# Mutating a minibinder against a Vibrio vulnificus glycosyltransferase

The target was a glycosyltransferase family 4 protein from Vibrio vulnificus.

Target sequence: MNILYISSFVYKKNSSAAIRNNKLIEGLVSLGCKVSVLTINYSDEWTDKALLENHRRLNISIFSSDILSASDITSNSSKQTIKKFLPKEVYKLMKNLVAFPDVDKDWLKEIFNIEDKYELVISSSDTKTSHFVAEKIFNEHKLKSKWVQIWGDPWATDVNLDFFTRKCVSLSESRLLKKASKIFYVSELTSLEYKDKYPEISDKIHHVGRSFYKKIAVNKSNTQKDSITIFYPGALNDNRVITDLCE

Starting binder sequence: EDEEEIEIVRKFFDKQKDKKKAYKEFAKILIELLPMLEADDLIELFSDVFPDEYEEYKEIIYKEYKKYKKKNR

The predicted pose of the binder on its target:
Amino acid sequence: MNILYISSFVYKKNSSAAIRNNKLIEGLVSLGCKVSVLTINYSDEWTDKALLENHRRLNISIFSSDILSASDITSNSSKQTIKKFLPKEVYKLMKNLVAFPDVDKDWLKEIFNIEDKYELVISSSDTKTSHFVAEKIFNEHKLKSKWVQIWGDPWATDVNLDFFTRKCVSLSESRLLKKASKIFYVSELTSLEYKDKYPEISDKIHHVGRSFYKKIAVNKSNTQKDSITIFYPGALNDNRVITDLCE
Amino acid sequence: EDEEEIEIVRKFFDKQKDKKKAYKEFAKILIELLPMLEADDLIELFSDVFPDEYEEYKEIIYKEYKKYKKKNR
């Protein structure tokens, strides 16, 4: 099975999201999947070079972009226009609108040359731009792949969002989730919250517990193949989700 | 609170002498949300903030969107 794994936090030092992403990537390789990683580059001091070399030895294809620095989000012409046009109080309210969705937004300006050869596309936040990159690739290349999304912290239900940001999240999040084949949240509470928020797609929404990543990590080293394929939500008694996704 | 934030924005635009210019600058901000939002989403956001004005000024958003499409092909 050919898998495209999309996340900005793959080869970043000192990132819990990067650790989770790499456990899943390596688990998929241990199951015999051919994994390609689409990601961004970091400066040498923030790059996990040992992990990069290990993934190359595993024959993981790595496609990485150099994006504009995060500081360009705060100093671009749109921010200057906003400050010129708006008083300080209104400027603060709208600043988050210009910074939407996160610091990696310039990754969406890249031209992606993606072949239609992947049975599965996985996008994983952090950052949320990773899901928008996946959507862009599906739209521009008319991919026929299944799309699986992995989400961390709640986005639309974050109580600290201002009005503009909350509206942008509501409009874009629902669109992203509706396009997915399956949606996984790292927290059970978050998965239940989102099942309630989006009842029409609640059957696609699942929780990814710690045992999920552990079983992926050990799969190749033992003969207990049945215990390795638990990517499924557990609704049915058949073989696990990850076996079906690999097929 | 949402109503308070929206009222601050509405009050600012109500004070502008050249409202067409003010809405044009707002439309440029909305365009920065592409492609994360779609064109219809930008219209919805505009109409939520300016329910009484959107019919008169929504064409400004379409004009800025056309510029965006030419620039990004």

Every structure and binding outcome described here was predicted by computer, and none was measured.

Design 1. The M36W mutation changed a binder loop residue, Met36, that lay against the target's Phe100, Pro101, Leu108 and Phe132 and made a backbone hydrogen bond to Arg175. Computed binding went down. Tryptophan kept all those contacts and added Lys105, but the binder's Ile29 lost the target's Leu97. The bulky ring may have disturbed the fit nearby.

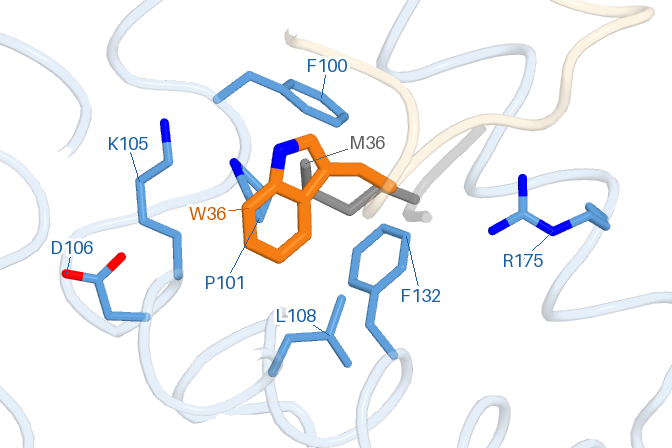
M36W beside the target's Phe100, Lys105, Leu108 and Phe132, with the old side chain in gray, the new one in orange and target residues in blue. Only one of the repeated predictions is pictured each time, with dashes for its possible hydrogen bonds; the discussion ignores those that don't recur across predictions.

Design 2. F13I, M36H, L37R and E44Y were made together. Phe13 had no lasting target contact, Met36 occupied its hydrophobic patch, Leu37 touched the target's Cys168 and Ser172, and Glu44 formed a salt bridge with Lys167. The set was predicted to be harmless, but the starting binder remained the parent sequence. The binder shifted, and His36 lost Pro101 and the bond to Arg175. Arg37 hydrogen-bonded to Ser172 but approached the like-charged Arg175, while Tyr44 traded its salt bridge for contact with Leu171. Gains and losses may have cancelled.

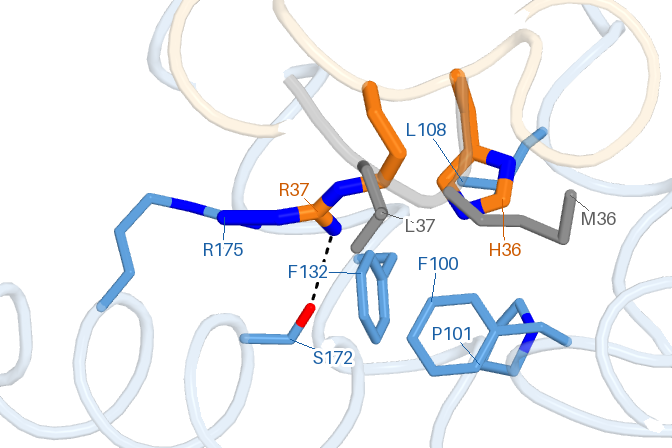
M36H and L37R near the target's Phe100, Phe132, Ser172 and Arg175, with the old binder overlaid on the new pose.

Design 3. F12L replaced a ring in the binder's first helix that rested on the target's Leu86, Pro87 and Val90. This was predicted to be harmful. Leucine touched only Glu89 and Val90, suggesting that the broader aromatic ring was needed to cover this nonpolar stretch.

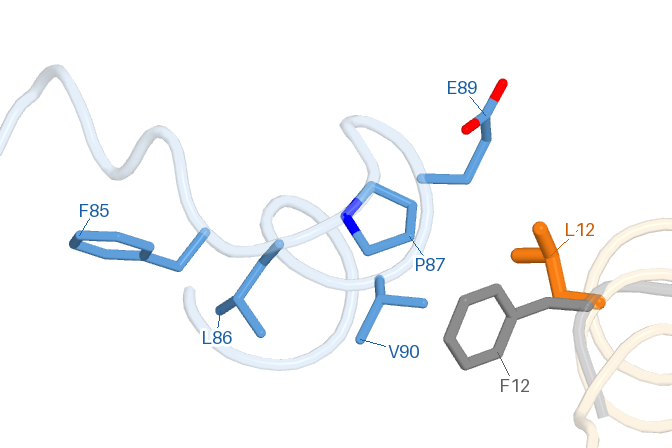
F12L with the target's Leu86, Pro87, Glu89 and Val90.

Design 4. I8H, V9W, A22V and M36D were combined. In the first helix, Ile8 touched the target's Leu93 and Val9 touched Phe164; Ala22 had no regular partner, and Met36 sat in its patch. Computed binding went down sharply. The binder moved, His8 hydrogen-bonded to Glu89, and Trp9 added Glu89, Val90 and Leu93. Asp36 lost Phe100 and Pro101. Crowding by tryptophan or a charge on a hydrophobic surface could have been costly, but neither was tested alone.

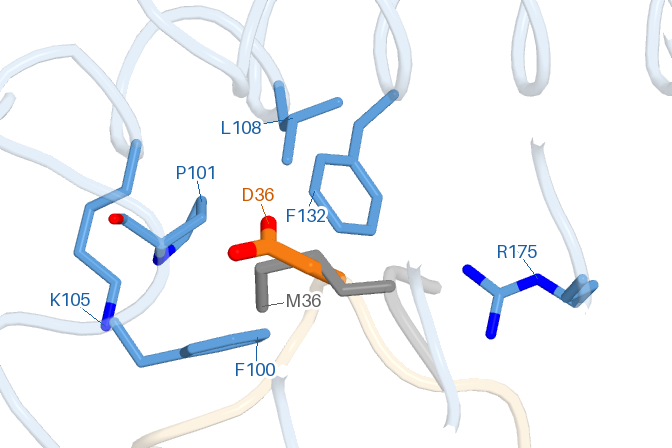
M36D among the target's Phe100, Pro101, Leu108, Phe132 and Arg175.

Design 5. E44Q removed the charge from a residue in the binder's third helix that paired with the target's Lys167. Computed binding held steady. Gln44 only grazed Leu171, so the salt bridge appeared dispensable, perhaps because the binder's Asp48 also paired with that lysine.

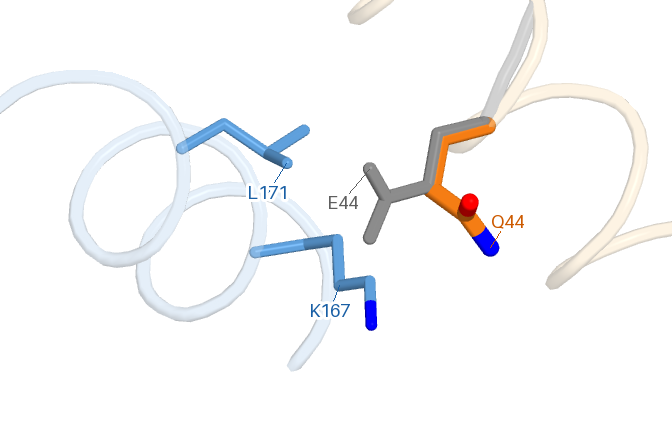
E44Q next to the target's Lys167 and Leu171.

Design 6. I8V shortened the first-helix side chain that leaned on the target's Leu93. The mutation was predicted to be harmless. Valine lost that contact and only brushed Glu89 and Val90, which suggested that Ile8 had contributed little.

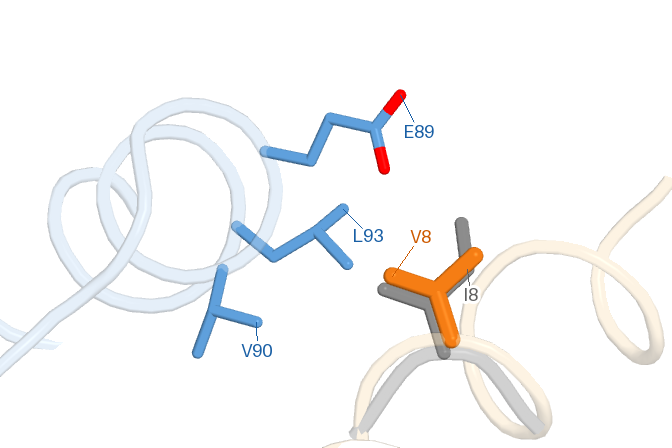
I8V near the target's Glu89, Val90 and Leu93.

Design 7. This design joined E32S, M36F, D41M and L45I. Glu32, in the second helix, hydrogen-bonded to the target's Ser78, and Met36 lay in its patch. In the third helix, Asp41 touched Leu171 and paired with Arg175, and Leu45 touched Lys167. Computed binding stayed about level. Ser32 and Met41 lost the polar links, while Phe36 added Lys105 and Ile45 added Phe164 and Leu171. The extra packing may have offset the lost bonds.

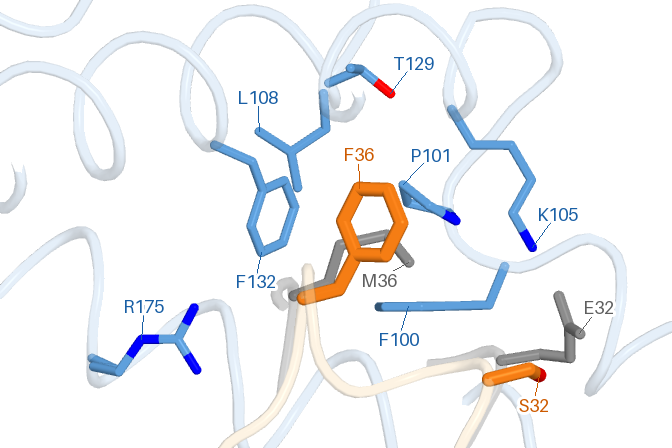
M36F and E32S, shown with the target's Phe100, Lys105, Phe132 and Arg175.

Design 8. V9L enlarged the first-helix residue touching the target's Phe164. It was predicted to be harmless. Leucine also reached Val90 and Met94, so there seemed to be room for it, but the contacts did not explain why it brought no gain.

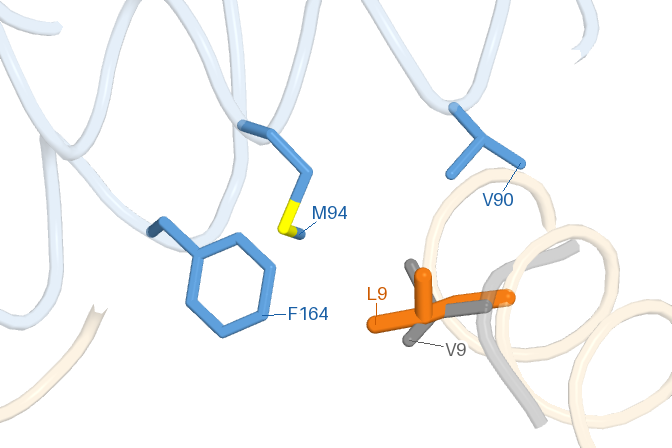
V9L with the target's Val90, Met94 and Phe164.

Design 9. M36R substituted arginine for the methionine lying on the target's Phe100, Pro101, Leu108 and Phe132. Computed binding went down. Arg36 hydrogen-bonded to the backbone of Leu108 but left Phe100 and Pro101 and came close to Lys136. Charge repulsion and lost packing probably outweighed the new bond.

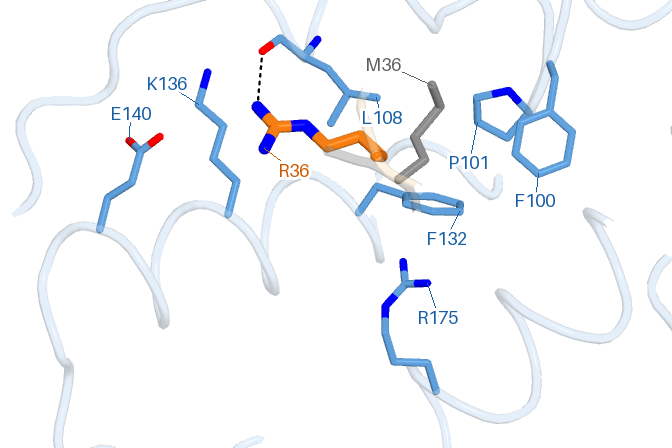
M36R near the target's Phe100, Leu108, Phe132 and Lys136.

Design 10. D2T, E5I, F13L and M36H came next. Asp2 touched the target's Phe163 and paired with Arg166, while Glu5 touched Leu93 and Asp162 and hydrogen-bonded to the Phe163 backbone. Phe13 had no stable contact, and Met36 was in its patch. The combination was predicted to be very harmful. In a shifted pose, Thr2 bonded to the Phe163 backbone but lost the salt bridge, Ile5 kept only Leu93, and His36 kept only Leu108 and Phe132. Design 2 had tolerated His36, so the first-helix changes were plausible contributors.

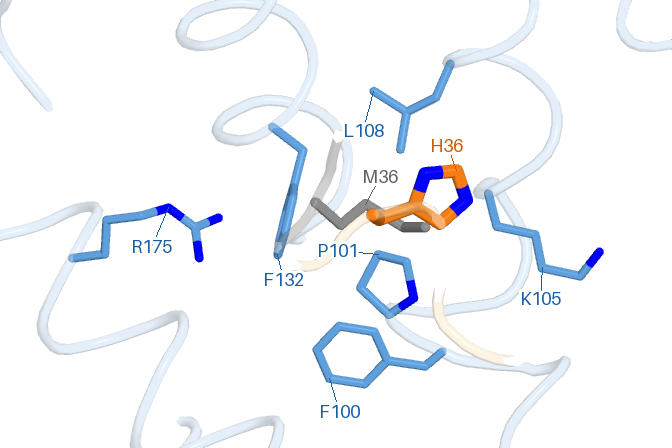
M36H with the target's Phe100, Pro101, Leu108 and Phe132.

Design 11. M36F was tried alone, again replacing the methionine on the target's Phe100, Pro101, Leu108 and Phe132. Computed binding was essentially unchanged. Phenylalanine kept these contacts and added Lys105, as tryptophan had, but left the rest of the interface undisturbed. The site apparently accepted the smaller ring without rewarding it.

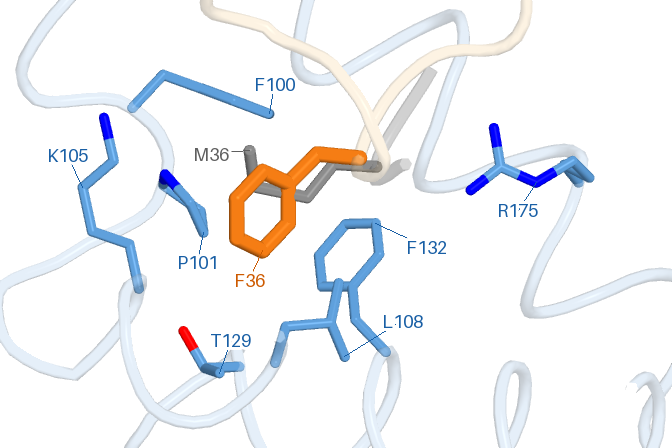
M36F beside the target's Phe100, Pro101, Lys105, Leu108 and Phe132.

Design 12. M36Q exchanged that same methionine, nestled between the target's Phe100 and Phe132, for a neutral polar residue of similar length. Computed binding went up, and this design became the parent sequence. Gln36 lost Pro101 but kept the other contacts and hydrogen-bonded to the backbone of Phe100. The binder's Leu33 also gained a backbone bond to Lys105, and its Leu30 reached Met94. Glutamine probably suited the site because it could both pack and satisfy a backbone group without introducing a charge.

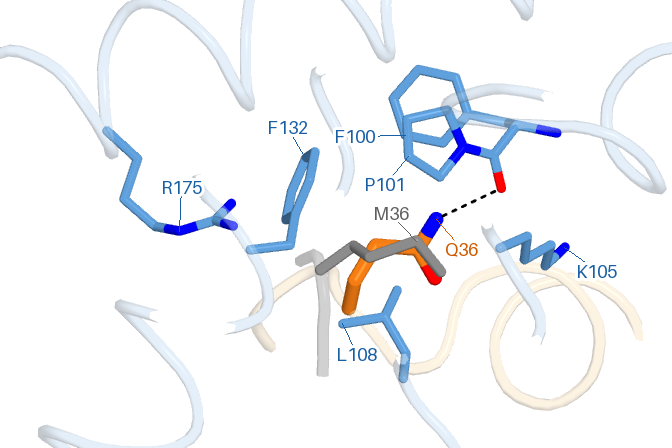
M36Q among the target's Phe100, Leu108, Phe132 and Arg175.

Design 13. E1D, D2T, E38D and L45H were added to the new parent sequence. Glu1 had no lasting contact, and Asp2 paired with the target's Arg166. In the loop, Glu38 formed salt bridges with Arg175 and Lys179, while Leu45 lay on Phe164 and Lys167. Computed binding went down steeply. Thr2 lost its salt bridge, the shorter Asp38 lost steady contact altogether, and His45 touched Cys168 and Leu171 instead. Losing three salt bridges and the leucine's packing could explain the drop, though the blame could not be divided.

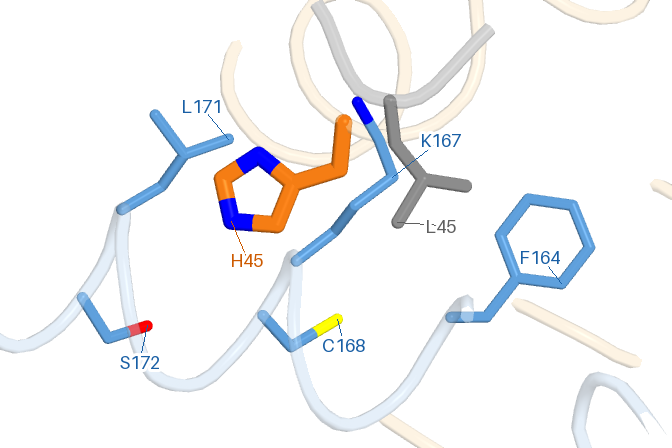
L45H with the target's Phe164, Lys167, Cys168 and Leu171.

Design 14. L34V, D41E, L45I and Y68S were introduced together. The loop residue Leu34 touched the target's Leu97, Phe100 and Cys168, Asp41 touched Leu171 and paired with Arg175, and Leu45 lay on Phe164 and Lys167. Tyr68, in the fourth helix, had no regular target contact. The set was predicted to be helpful and became the parent sequence. Val34 kept the same partners, Glu41 now lay against Arg175 as well as pairing with it, and Ile45 added Leu171. Gln36 also reached Pro101. The loop and third helix may have fitted more snugly, but no single mutation could be credited.

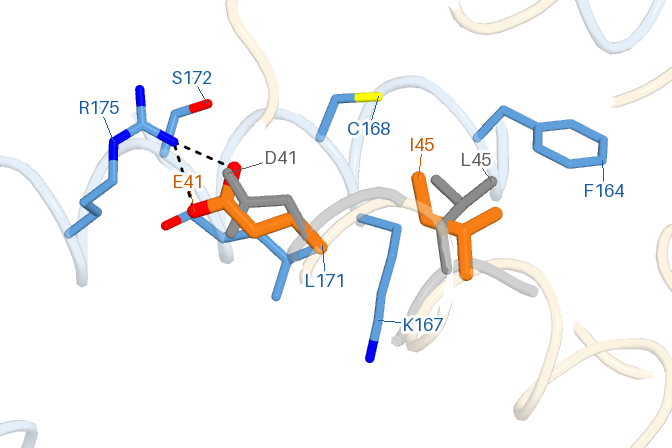
L45I and D41E facing the target's Phe164, Lys167, Leu171 and Arg175.

Design 15. E5Q, I29H, E44T and I45A were combined. Glu5 touched the target's Leu93, Asp162 and Phe163, and Ile29, in the second helix, touched Phe85 and Leu86. Glu44 paired with Lys167, and Ile45 lay on Phe164, Lys167 and Leu171. Computed binding went down. Gln5 kept its contacts, His29 traded Leu86 for Thr81 and Ile82, Thr44 lost the salt bridge, and Ala45 hardly reached its neighbors. Since that salt bridge had been dispensable earlier, poorer hydrophobic packing at 29 or 45 seemed the likelier cause.

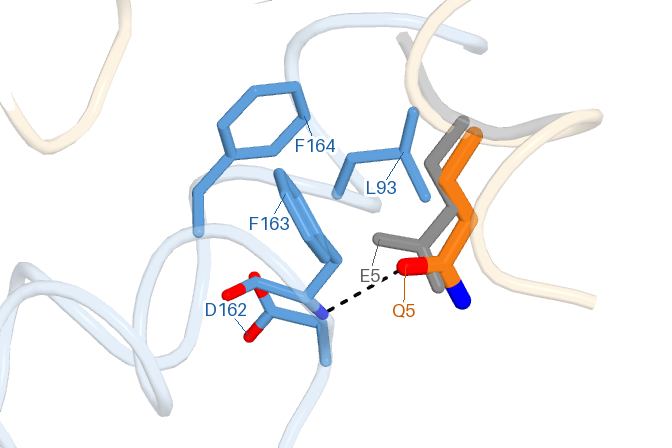
E5Q near the target's Leu93, Asp162, Phe163 and Phe164.

Design 16. I45L restored leucine where isoleucine touched the target's Phe164, Lys167 and Leu171. The reversal was predicted to be harmless, and the parent sequence was kept. Leucine lost only Leu171. This suggested that the gain in design 14 came mainly from one or more of L34V, D41E and Y68S.

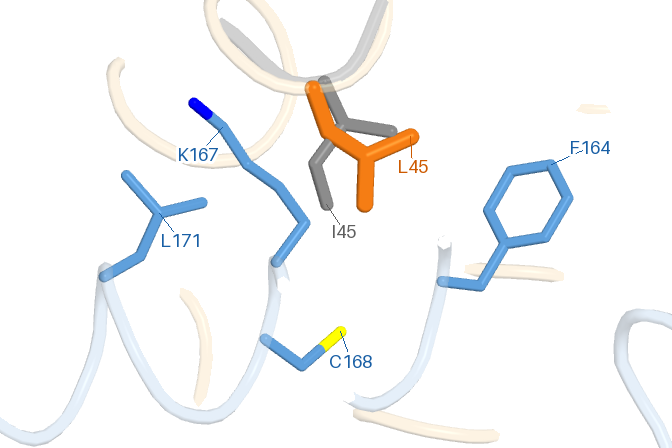
I45L with the target's Phe164, Lys167, Cys168 and Leu171.

Design 14 was the best overall, carrying L34V, M36Q, D41E, L45I and Y68S. Its computed binding was far above that of the starting binder, and its interface was predicted with confidence.

Final binder sequence: EDEEEIEIVRKFFDKQKDKKKAYKEFAKILIELVPQLEADELIEIFSDVFPDEYEEYKEIIYKEYKKSKKKNR

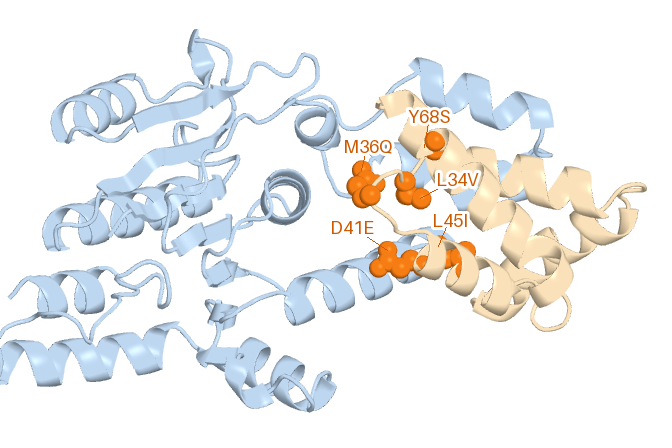
The final complex, with the target in pale blue, the binder in pale orange and the side chains that differ from the start as orange spheres.

For this target, the predictions favored a hydrophobic interface edged with acidic residues. The binder's Phe12, Phe26, Ile29, Leu30, Leu33 and Val34 covered the target's nonpolar surface from Ile82 to Phe100, and position 12 did better with phenylalanine than leucine. Position 45 accepted leucine or isoleucine against the target's Phe164. At position 36, the best choice was glutamine, which both packed and bonded to the target's Phe100 backbone.

The predictions also favored keeping the binder's Asp2 by the target's Arg166, and Glu38 and Glu41 by Arg175, although these were only changed in groups. Positions 8, 9 and 44 tolerated conservative substitutions. They disfavored tryptophan or arginine at 36 and, less certainly, aspartate at 36 or 38, threonine at 2, histidine at 29 or 45 and alanine at 45. Adding bulk or contacts was not in itself enough to raise computed binding.